Substitutions in a minibinder against a DUF2384 domain-containing protein

The target is a DUF2384 domain-containing protein from Thermomonas.

Target sequence: MQTLADAIFQMNLARRAHEKASHEVWLCLLATCPEVRAVLDEWAMPEQKAARWFCDPHFDGGAKSAAELFQEGRASEVMMRIGQIAHGIY

Starting binder sequence: GVELNQKFTSPKFIRLFLAIFRIIKYLKKKYPFDFDPRGFAKDFIKLLKKEAKKRNIEIIKEETVENPDGSITINLIFRSGDSEFTNTLRLSQ

Co-folded model of the target and the binder:
Amino acid sequence: MQTLADAIFQMNLARRAHEKASHEVWLCLLATCPEVRAVLDEWAMPEQKAARWFCDPHFDGGAKSAAELFQEGRASEVMMRIGQIAHGIY
Amino acid sequence: GVELNQKFTSPKFIRLFLAIFRIIKYLKKKYPFDFDPRGFAKDFIKLLKKEAKKRNIEIIKEETVENPDGSITINLIFRSGDSEFTNTLRLSQ
Repeated sequence: MQTLADAIFQMNLARRAHEKASHEVWLCLLATCPEVRAVLDEWAMPEQKAARWFCDPHFDGGAKSAAELFQEGRASEVMMRIGQIAHGIY
Repeated sequence: GVELNQKFTSPKFIRLFLAIFRIIKYLKKKYPFDFDPRGFAKDFIKLLKKEAKKRNIEIIKEETVENPDGSITINLIFRSGDSEFTNTLRLSQ
């Protein structure tokens, strides 16, 4: 049976691995789409947080990430959400 | 209210797209309770044209339609190279 301490340790390892992978995805996005850096200005946030948000599944009912939508040519849907969050405009 | 529909496939329009949200936020402060869709539309087009010119983005269509219900629809199409960005803004009381 796993202890709470062991479970927390494993959770933290997974979080760090996900953060690293998310940053790598963000770098790939920047390499193909430099304009996406504008999100950092709009949200005034650290790059690592933006990278994480782009990789977390905030779209399609929790099934897809912003990064996946960019790959699929659906960048305008992502930017709509970013603008709404930043400015409270529907 | 204000309804916004936009479509683009090229990321080169991201900064213009974000400028539209800033313009709408600004104009909503200018017209907080006595919503004037004609004034809003005029200001929106003026400010958005400035943003497009700043970024060397061409406007290839500009259409303002006053609908039978009193709402105003603004259709703008922007071009940069081979890519297009369409923006539809609907203003209603």

All structures and binding outcomes described here are computational estimates, and none has been measured.

Mutant 1. The substitution is Lys25 to Arg, in the binder's first helix. The starting design, which serves as the first template, has no reliably modelled position on the target, so Lys25 has no assignable partner. The predicted change in binding is negligible. Arg25 lies against the target's His87, but exchanging one long, positive side chain for another seems to do little for the fit as a whole. The template keeps lysine.

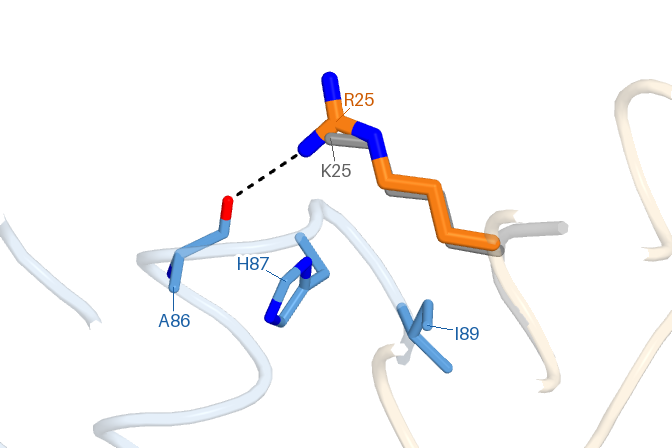
Lys25 to Arg near the target's Ala86, His87 and Ile89, with the old side chain in gray, the new one in orange and the target's residues in blue. Only one of the repeated predictions is pictured each time, with dashes for its possible hydrogen bonds; the discussion ignores those that don't recur across predictions.

Mutant 2. Phe17, in the same helix, is changed to Ala. The contacts of the phenylalanine are unknown, since the template's placement is uncertain. Modelling this substitution suggests much better binding to the target. The complex now takes a well-defined arrangement, in which Ala17 just grazes the target's Met79. So light a contact can hardly supply the gain itself. More likely the phenyl ring was in the way, and reducing it to a methyl group lets the helix settle against the target. This mutant becomes the template.

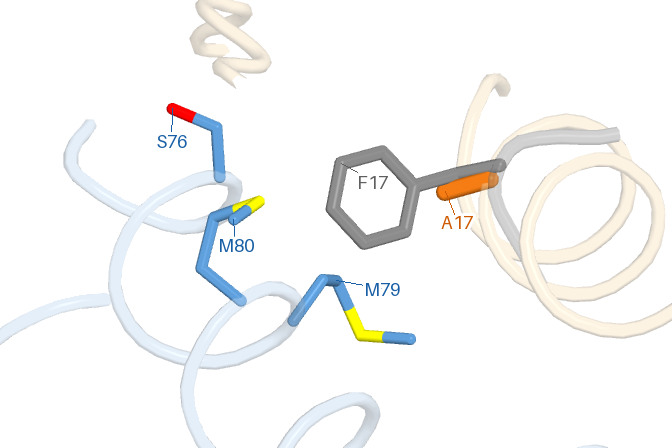
Phe17 to Ala, shown with the target's Ser76, Met79 and Met80.

Mutant 3. Two residues of the first helix change together, Arg15 to His and Leu18 to Tyr. In the template, Arg15 rests on the target's Ala38, while Leu18 fits against Ala38, Glu42 and Met79. In the presence of this pair, predicted binding is greatly diminished. The model no longer places the binder with any certainty, so new contacts cannot be described. A rigid, hydroxyl-bearing ring may fit badly where leucine nestles among several target residues, and histidine lacks the reach of arginine, but the two effects cannot be separated. Neither substitution is retained.

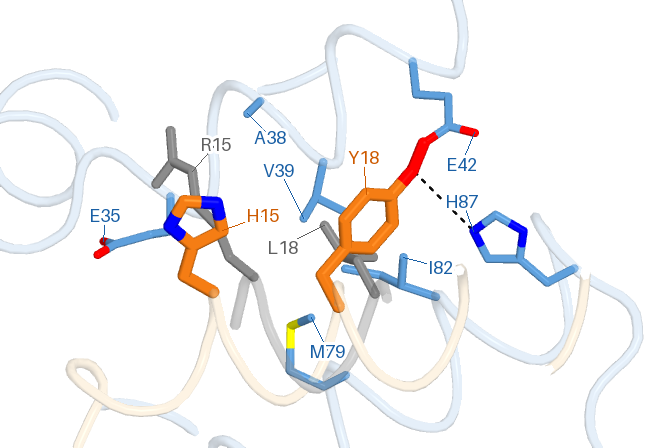
Arg15 to His and Leu18 to Tyr, with target residues including Glu35, Ala38, Val39, Glu42 and Met79.

Mutant 4. Glu3, in the binder's first strand, is changed to Gly. The glutamate makes only a glancing contact with the target's Tyr90. Computationally, the binder carrying Gly3 compares unfavorably with the template. The faint contact with Tyr90 persists, so the contacts do not explain the decline. Glycine makes a backbone more flexible and is generally poor at forming strands, and it may loosen this segment. Glu3 stays.

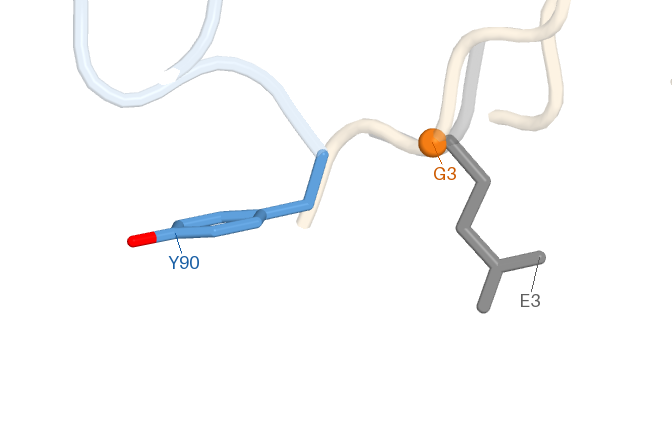
Glu3 to Gly beside the target's Tyr90.

Mutant 5. The substitutions are Phe8 to Trp, in the loop after the first strand, and Arg22 to Tyr, in the first helix. Phe8 lies on the target's Ala75, Ser76 and Met79, and its backbone makes hydrogen bonds to Ser76, one of them to that residue's backbone. Arg22 forms a salt bridge with the target's Glu42. Given both changes, the mutant is expected to fall short of the template in binding. Trp8 covers the same three residues but loses the bond between the backbones. Tyr22 lies against Glu42 and His87 and offers Glu42 a neutral hydrogen bond in place of the charge pair. Either the larger ring at position 8 or the missing charge at position 22 could be responsible, and both substitutions are set aside.

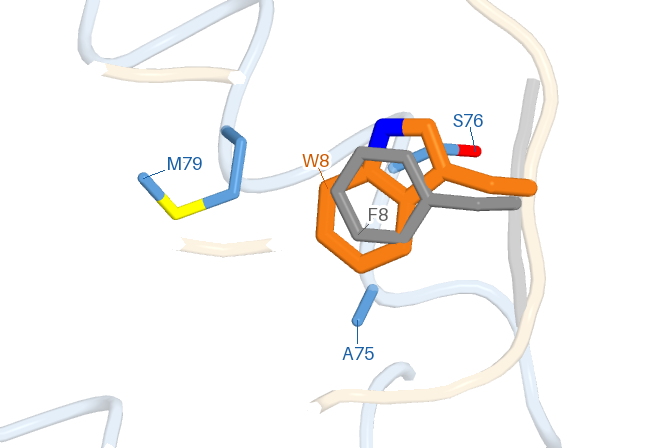
Phe8 to Trp, shown with the target's Ala75, Ser76 and Met79.

Mutant 6. Arg15, the helical residue that rests on the target's Ala38, is changed to Ser. The predicted effect on binding is a decrease. Ser15 makes no lasting contact with the target. The methylene groups of arginine can pack against a small nonpolar residue such as alanine, and serine is probably too short to do so; it is also a weaker helix former. The result fits the possibility that the shorter histidine contributed to the loss in mutant 3. The template keeps Arg15.

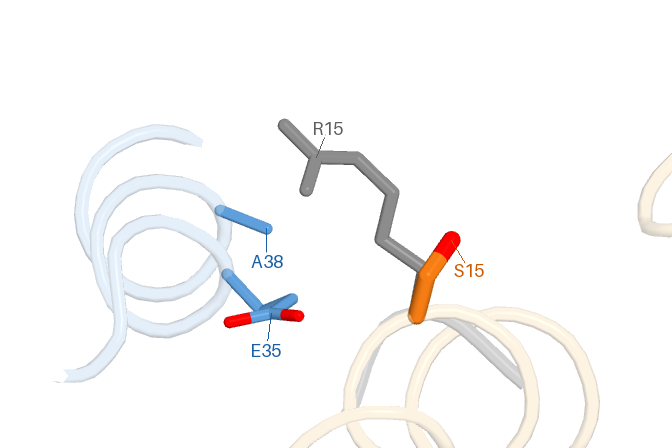
Arg15 to Ser near the target's Glu35 and Ala38.

Mutant 7. Lys7, in the first strand, is changed to Arg. The lysine only brushes the target's Ser76. The calculation suggests essentially unchanged binding. Arg7 brushes Ser76 in the same way, and its guanidinium group finds no new partner. Both side chains are long and positive, and they appear interchangeable at this marginal position. The template is left as it is.

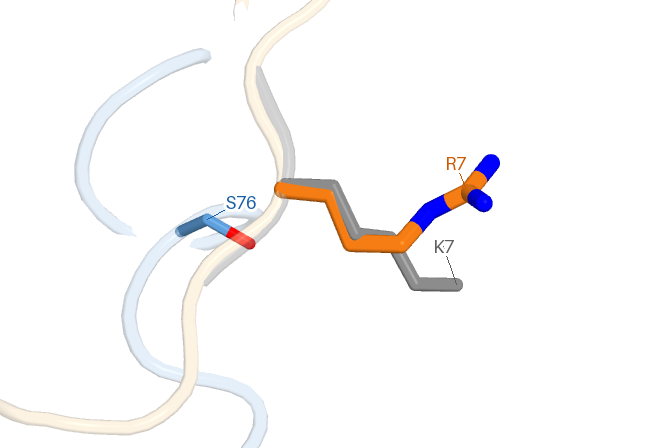
Lys7 to Arg beside the target's Ser76.

Mutant 8. Thr9 is changed to Pro. This residue lies in the loop leading to the first helix and sits against Gly73, in a loop of the target. With proline present, binding appears sharply diminished in the model, and the binder loses its defined position. Proline restricts the backbone and has no amide hydrogen to donate. It may therefore distort the loop that also presents the neighboring Phe8 to the target, which would explain a loss much larger than one small contact suggests. Thr9 remains.

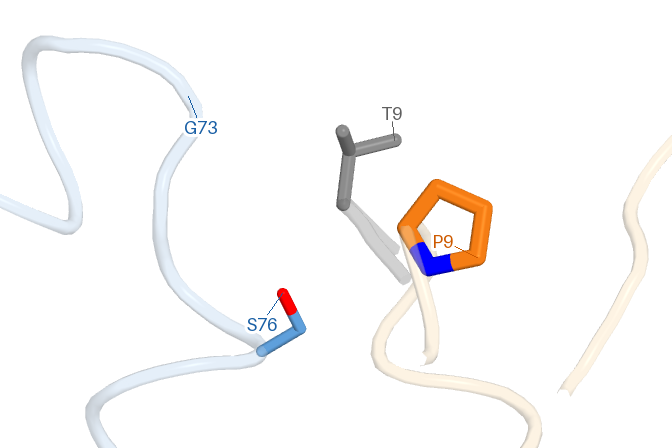
Thr9 to Pro, shown with the target's Gly73 and Ser76.

Mutant 9. The substitutions are Gln6 to Met, in the first strand, and Lys28 to Arg, in the first helix. Gln6 lies against the target's Met80 and has a hydrogen bond to Ser76 involving the backbone, while Lys28 scarcely reaches the target's Gly88. Computationally, the double mutant binds more favorably than the template. Met6 packs against both Met79 and Met80, and Arg28 hydrogen-bonds to the backbone of the target's His87 and Gly88. The bond from position 6 to Ser76 disappears, as does a contact between the binder's Phe21 and Met80. A flexible, nonpolar side chain plausibly suits the paired methionines, and a guanidinium group can engage several carbonyl oxygens at once, although the share due to each is unknown. Both substitutions enter the template.

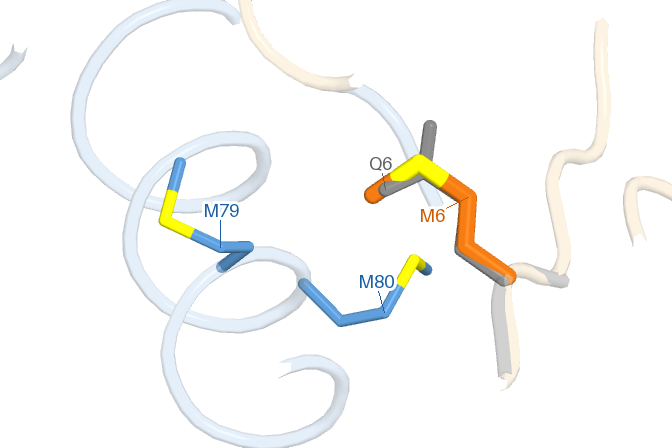
Gln6 to Met, shown with the target's Met79 and Met80.

Mutant 10. Ile24 to Phe is combined with Arg28 to Leu, one turn further along the helix. Ile24 packs against the target's Ile89, and Arg28 holds the backbone of His87 and Gly88. Given these substitutions, the mutant is expected to bind less well than the template. Phe24 still meets Ile89, but Leu28, which has no side-chain hydrogen bond donor, makes no persistent contact. Further away, the binder's Leu4 loses Met80 and its Met6 loses Met79. The missing hydrogen bonds are a reasonable explanation, though the bulkier residue at position 24 may also shift the binder. Neither change is carried forward.

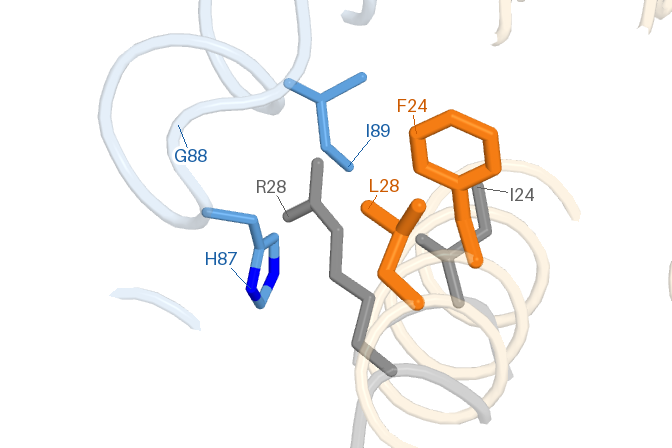
Ile24 to Phe and Arg28 to Leu, with the target's His87, Gly88 and Ile89.

Mutant 11. Pro11, at the beginning of the first helix, is changed to His. The proline touches the target's Cys33. The computed change in binding is an increase. His11 keeps the contact with Cys33, adds packing against the target's Phe70 and forms a hydrogen bond to the backbone of that residue. The imidazole ring offers both a flat surface and polar nitrogens, and this combination seems to outweigh the loss of the backbone-to-backbone bond between the binder's Phe8 and the target's Ser76. His11 joins the template.

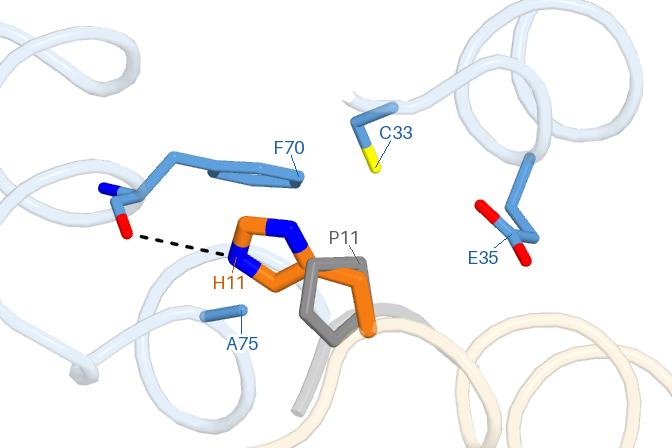
Pro11 to His among the target's Cys33, Glu35, Phe70 and Ala75.

Mutant 12. Met6, the strand residue lying across the target's Met79 and Met80, is changed to Asn. Modelling suggests far poorer binding. Asn6 touches only Met80, and the disturbance spreads. The binder's Leu4 loses its backbone hydrogen bond with Tyr90, Ala17 parts from Met79 and Leu18 parts from Val39, although Phe21 regains Met80. A short, polar amide is probably unable to cover the two methionines, so that both strand and helix sit differently. This supports the value of methionine here, without showing how much of the gain in mutant 9 it supplied. Met6 is kept.

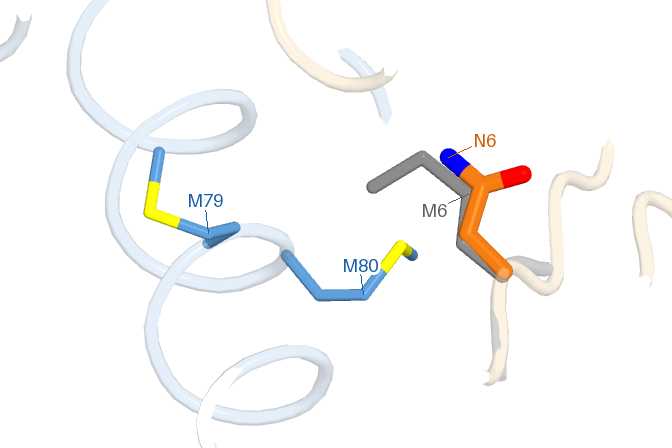
Met6 to Asn beside the target's Met79 and Met80.

Mutant 13. The substitutions are Phe8 to Leu in the loop and Ile24 to Tyr in the helix. Phe8 covers the target's Ala75, Ser76 and Met79 and hydrogen-bonds to Ser76 through its backbone, while Ile24 meets the target's Ile89. In the presence of both changes, predicted binding is severely diminished, and no dependable arrangement of the complex emerges. Leucine may cover less of the patch than a phenyl ring does, and tyrosine may be too large or too polar beside Ile89. Neither position has been varied alone, so the cause remains open. The template keeps Phe8 and Ile24.

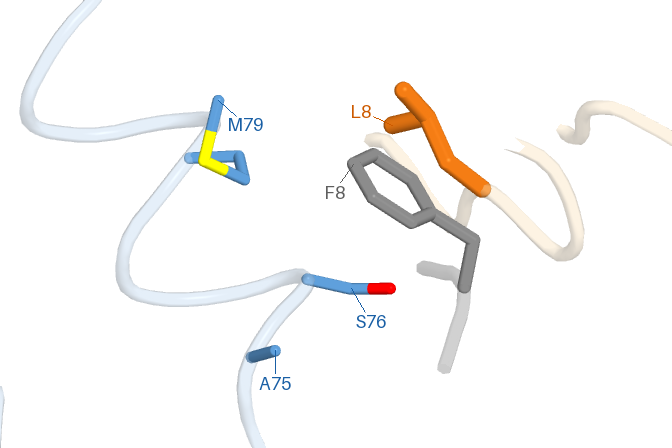
Phe8 to Leu, shown with the target's Ala75, Ser76 and Met79.

Mutant 14. His11 is changed to Leu. The histidine packs against the target's Cys33 and Phe70 and is hydrogen-bonded to the Phe70 backbone. Computationally, the binder carrying leucine compares unfavorably with the template. Leu11 touches the same two residues but cannot make the hydrogen bond, and along the helix Leu18 loses Val39 and Arg22 no longer packs against Glu42. Both proline and leucine lack a polar side chain and both rank below histidine, which suggests that the bond to Phe70 helps to position the helix. His11 stays.

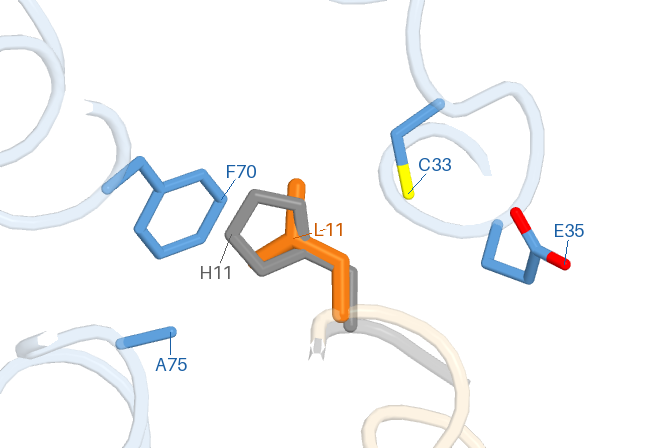
His11 to Leu among the target's Cys33, Glu35, Phe70 and Ala75.

Mutant 15. Arg22 to Tyr is now made alone. The arginine lies against the target's Glu42 and forms a salt bridge with it. Given this substitution, the mutant is expected to trail the template in binding. Tyr22 has no stable contact with the target, and the binder's Leu18 again loses Val39. Tyrosine reached Glu42 in mutant 5 and does not here, but both mutants lack the salt bridge and both rank below their templates. The common inference is that this acidic residue is better served by a positive partner. Arg22 is retained.

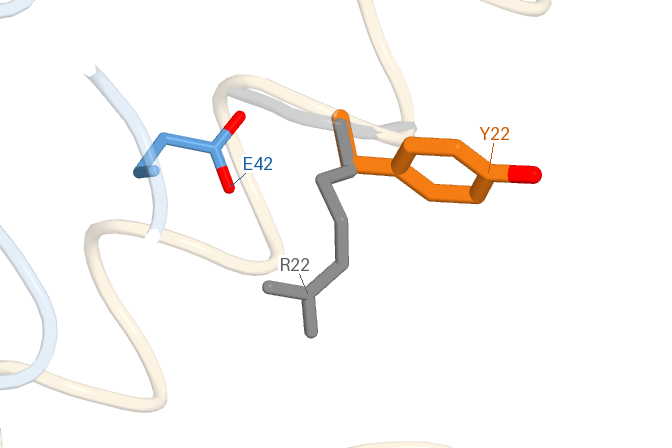
Arg22 to Tyr opposite the target's Glu42.

Mutant 16. Glu3, which skims the target's Tyr90 from the first strand, is changed to Gln. The predicted change in binding is little or none. Gln3 skims Tyr90 as before, and the loss of the backbone hydrogen bond between the binder's Leu4 and Tyr90 carries no evident penalty. Since glutamine is tolerated and glycine is not, a side chain that supports the strand probably matters more here than a negative charge. The template keeps Glu3.

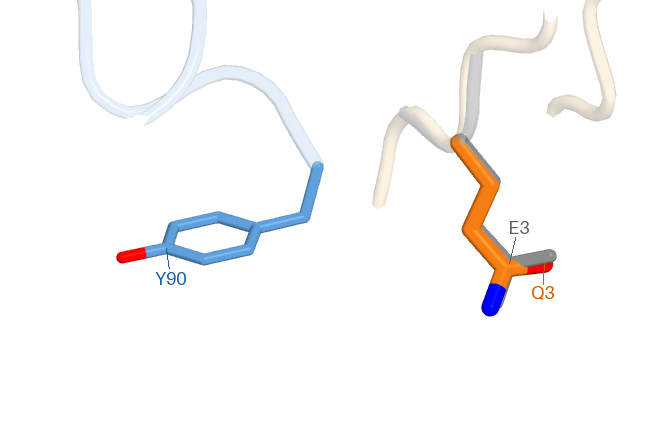
Glu3 to Gln beside the target's Tyr90.

The best design overall is mutant 11, which differs from the start by Gln6 to Met, Pro11 to His, Phe17 to Ala and Lys28 to Arg. It is predicted to bind far better than the starting design, and its interface is modelled with confidence.

Final binder sequence: GVELNMKFTSHKFIRLALAIFRIIKYLRKKYPFDFDPRGFAKDFIKLLKKEAKKRNIEIIKEETVENPDGSITINLIFRSGDSEFTNTLRLSQ

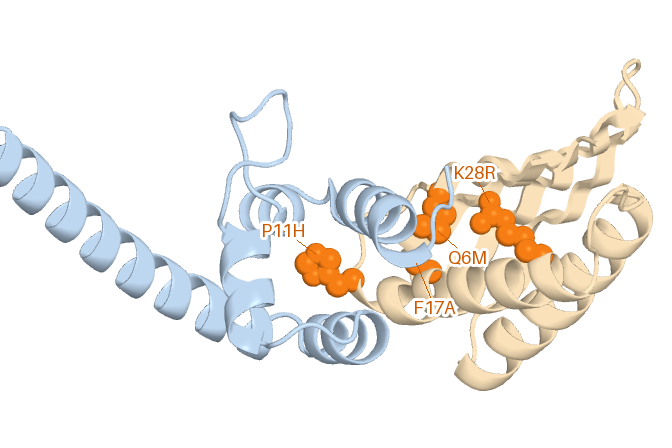
The whole final complex, with the target in pale blue, the binder in pale orange and the side chains that differ from the start as orange spheres.

The predictions favor a binder that surrounds the target's Met79 with nonpolar side chains. Met6, Phe8, Ile14, Ala17, Leu18 and Phe21 of the binder all meet this residue. Position 17 is best kept small, and position 6 favors a long, hydrophobic side chain that also covers Met80. The binder's Leu4, Phe21 and Ile24 extend the nonpolar surface to the target's Ile89, although Leu4, Ile14 and Phe21 were never varied. Phenylalanine at 8, leucine at 18 and isoleucine at 24 are the safer choices, with the reservation that their replacements were tested only in pairs.

Around this center, the predictions favor polar groups with definite partners: histidine at 11 for the backbone of the target's Phe70, arginine at 22 for Glu42 and, on evidence from paired substitutions, arginine at 28 for the backbone of His87 and Gly88. Position 15 appears to need the length to reach Ala38. Conservative exchanges at 3, 7 and 25 make little computed difference. The models argue against a bulky ring at 17, a short polar residue at 6 or 15, glycine at 3, proline at 9, and replacements that give up the hydrogen bond at 11 or the salt bridge at 22.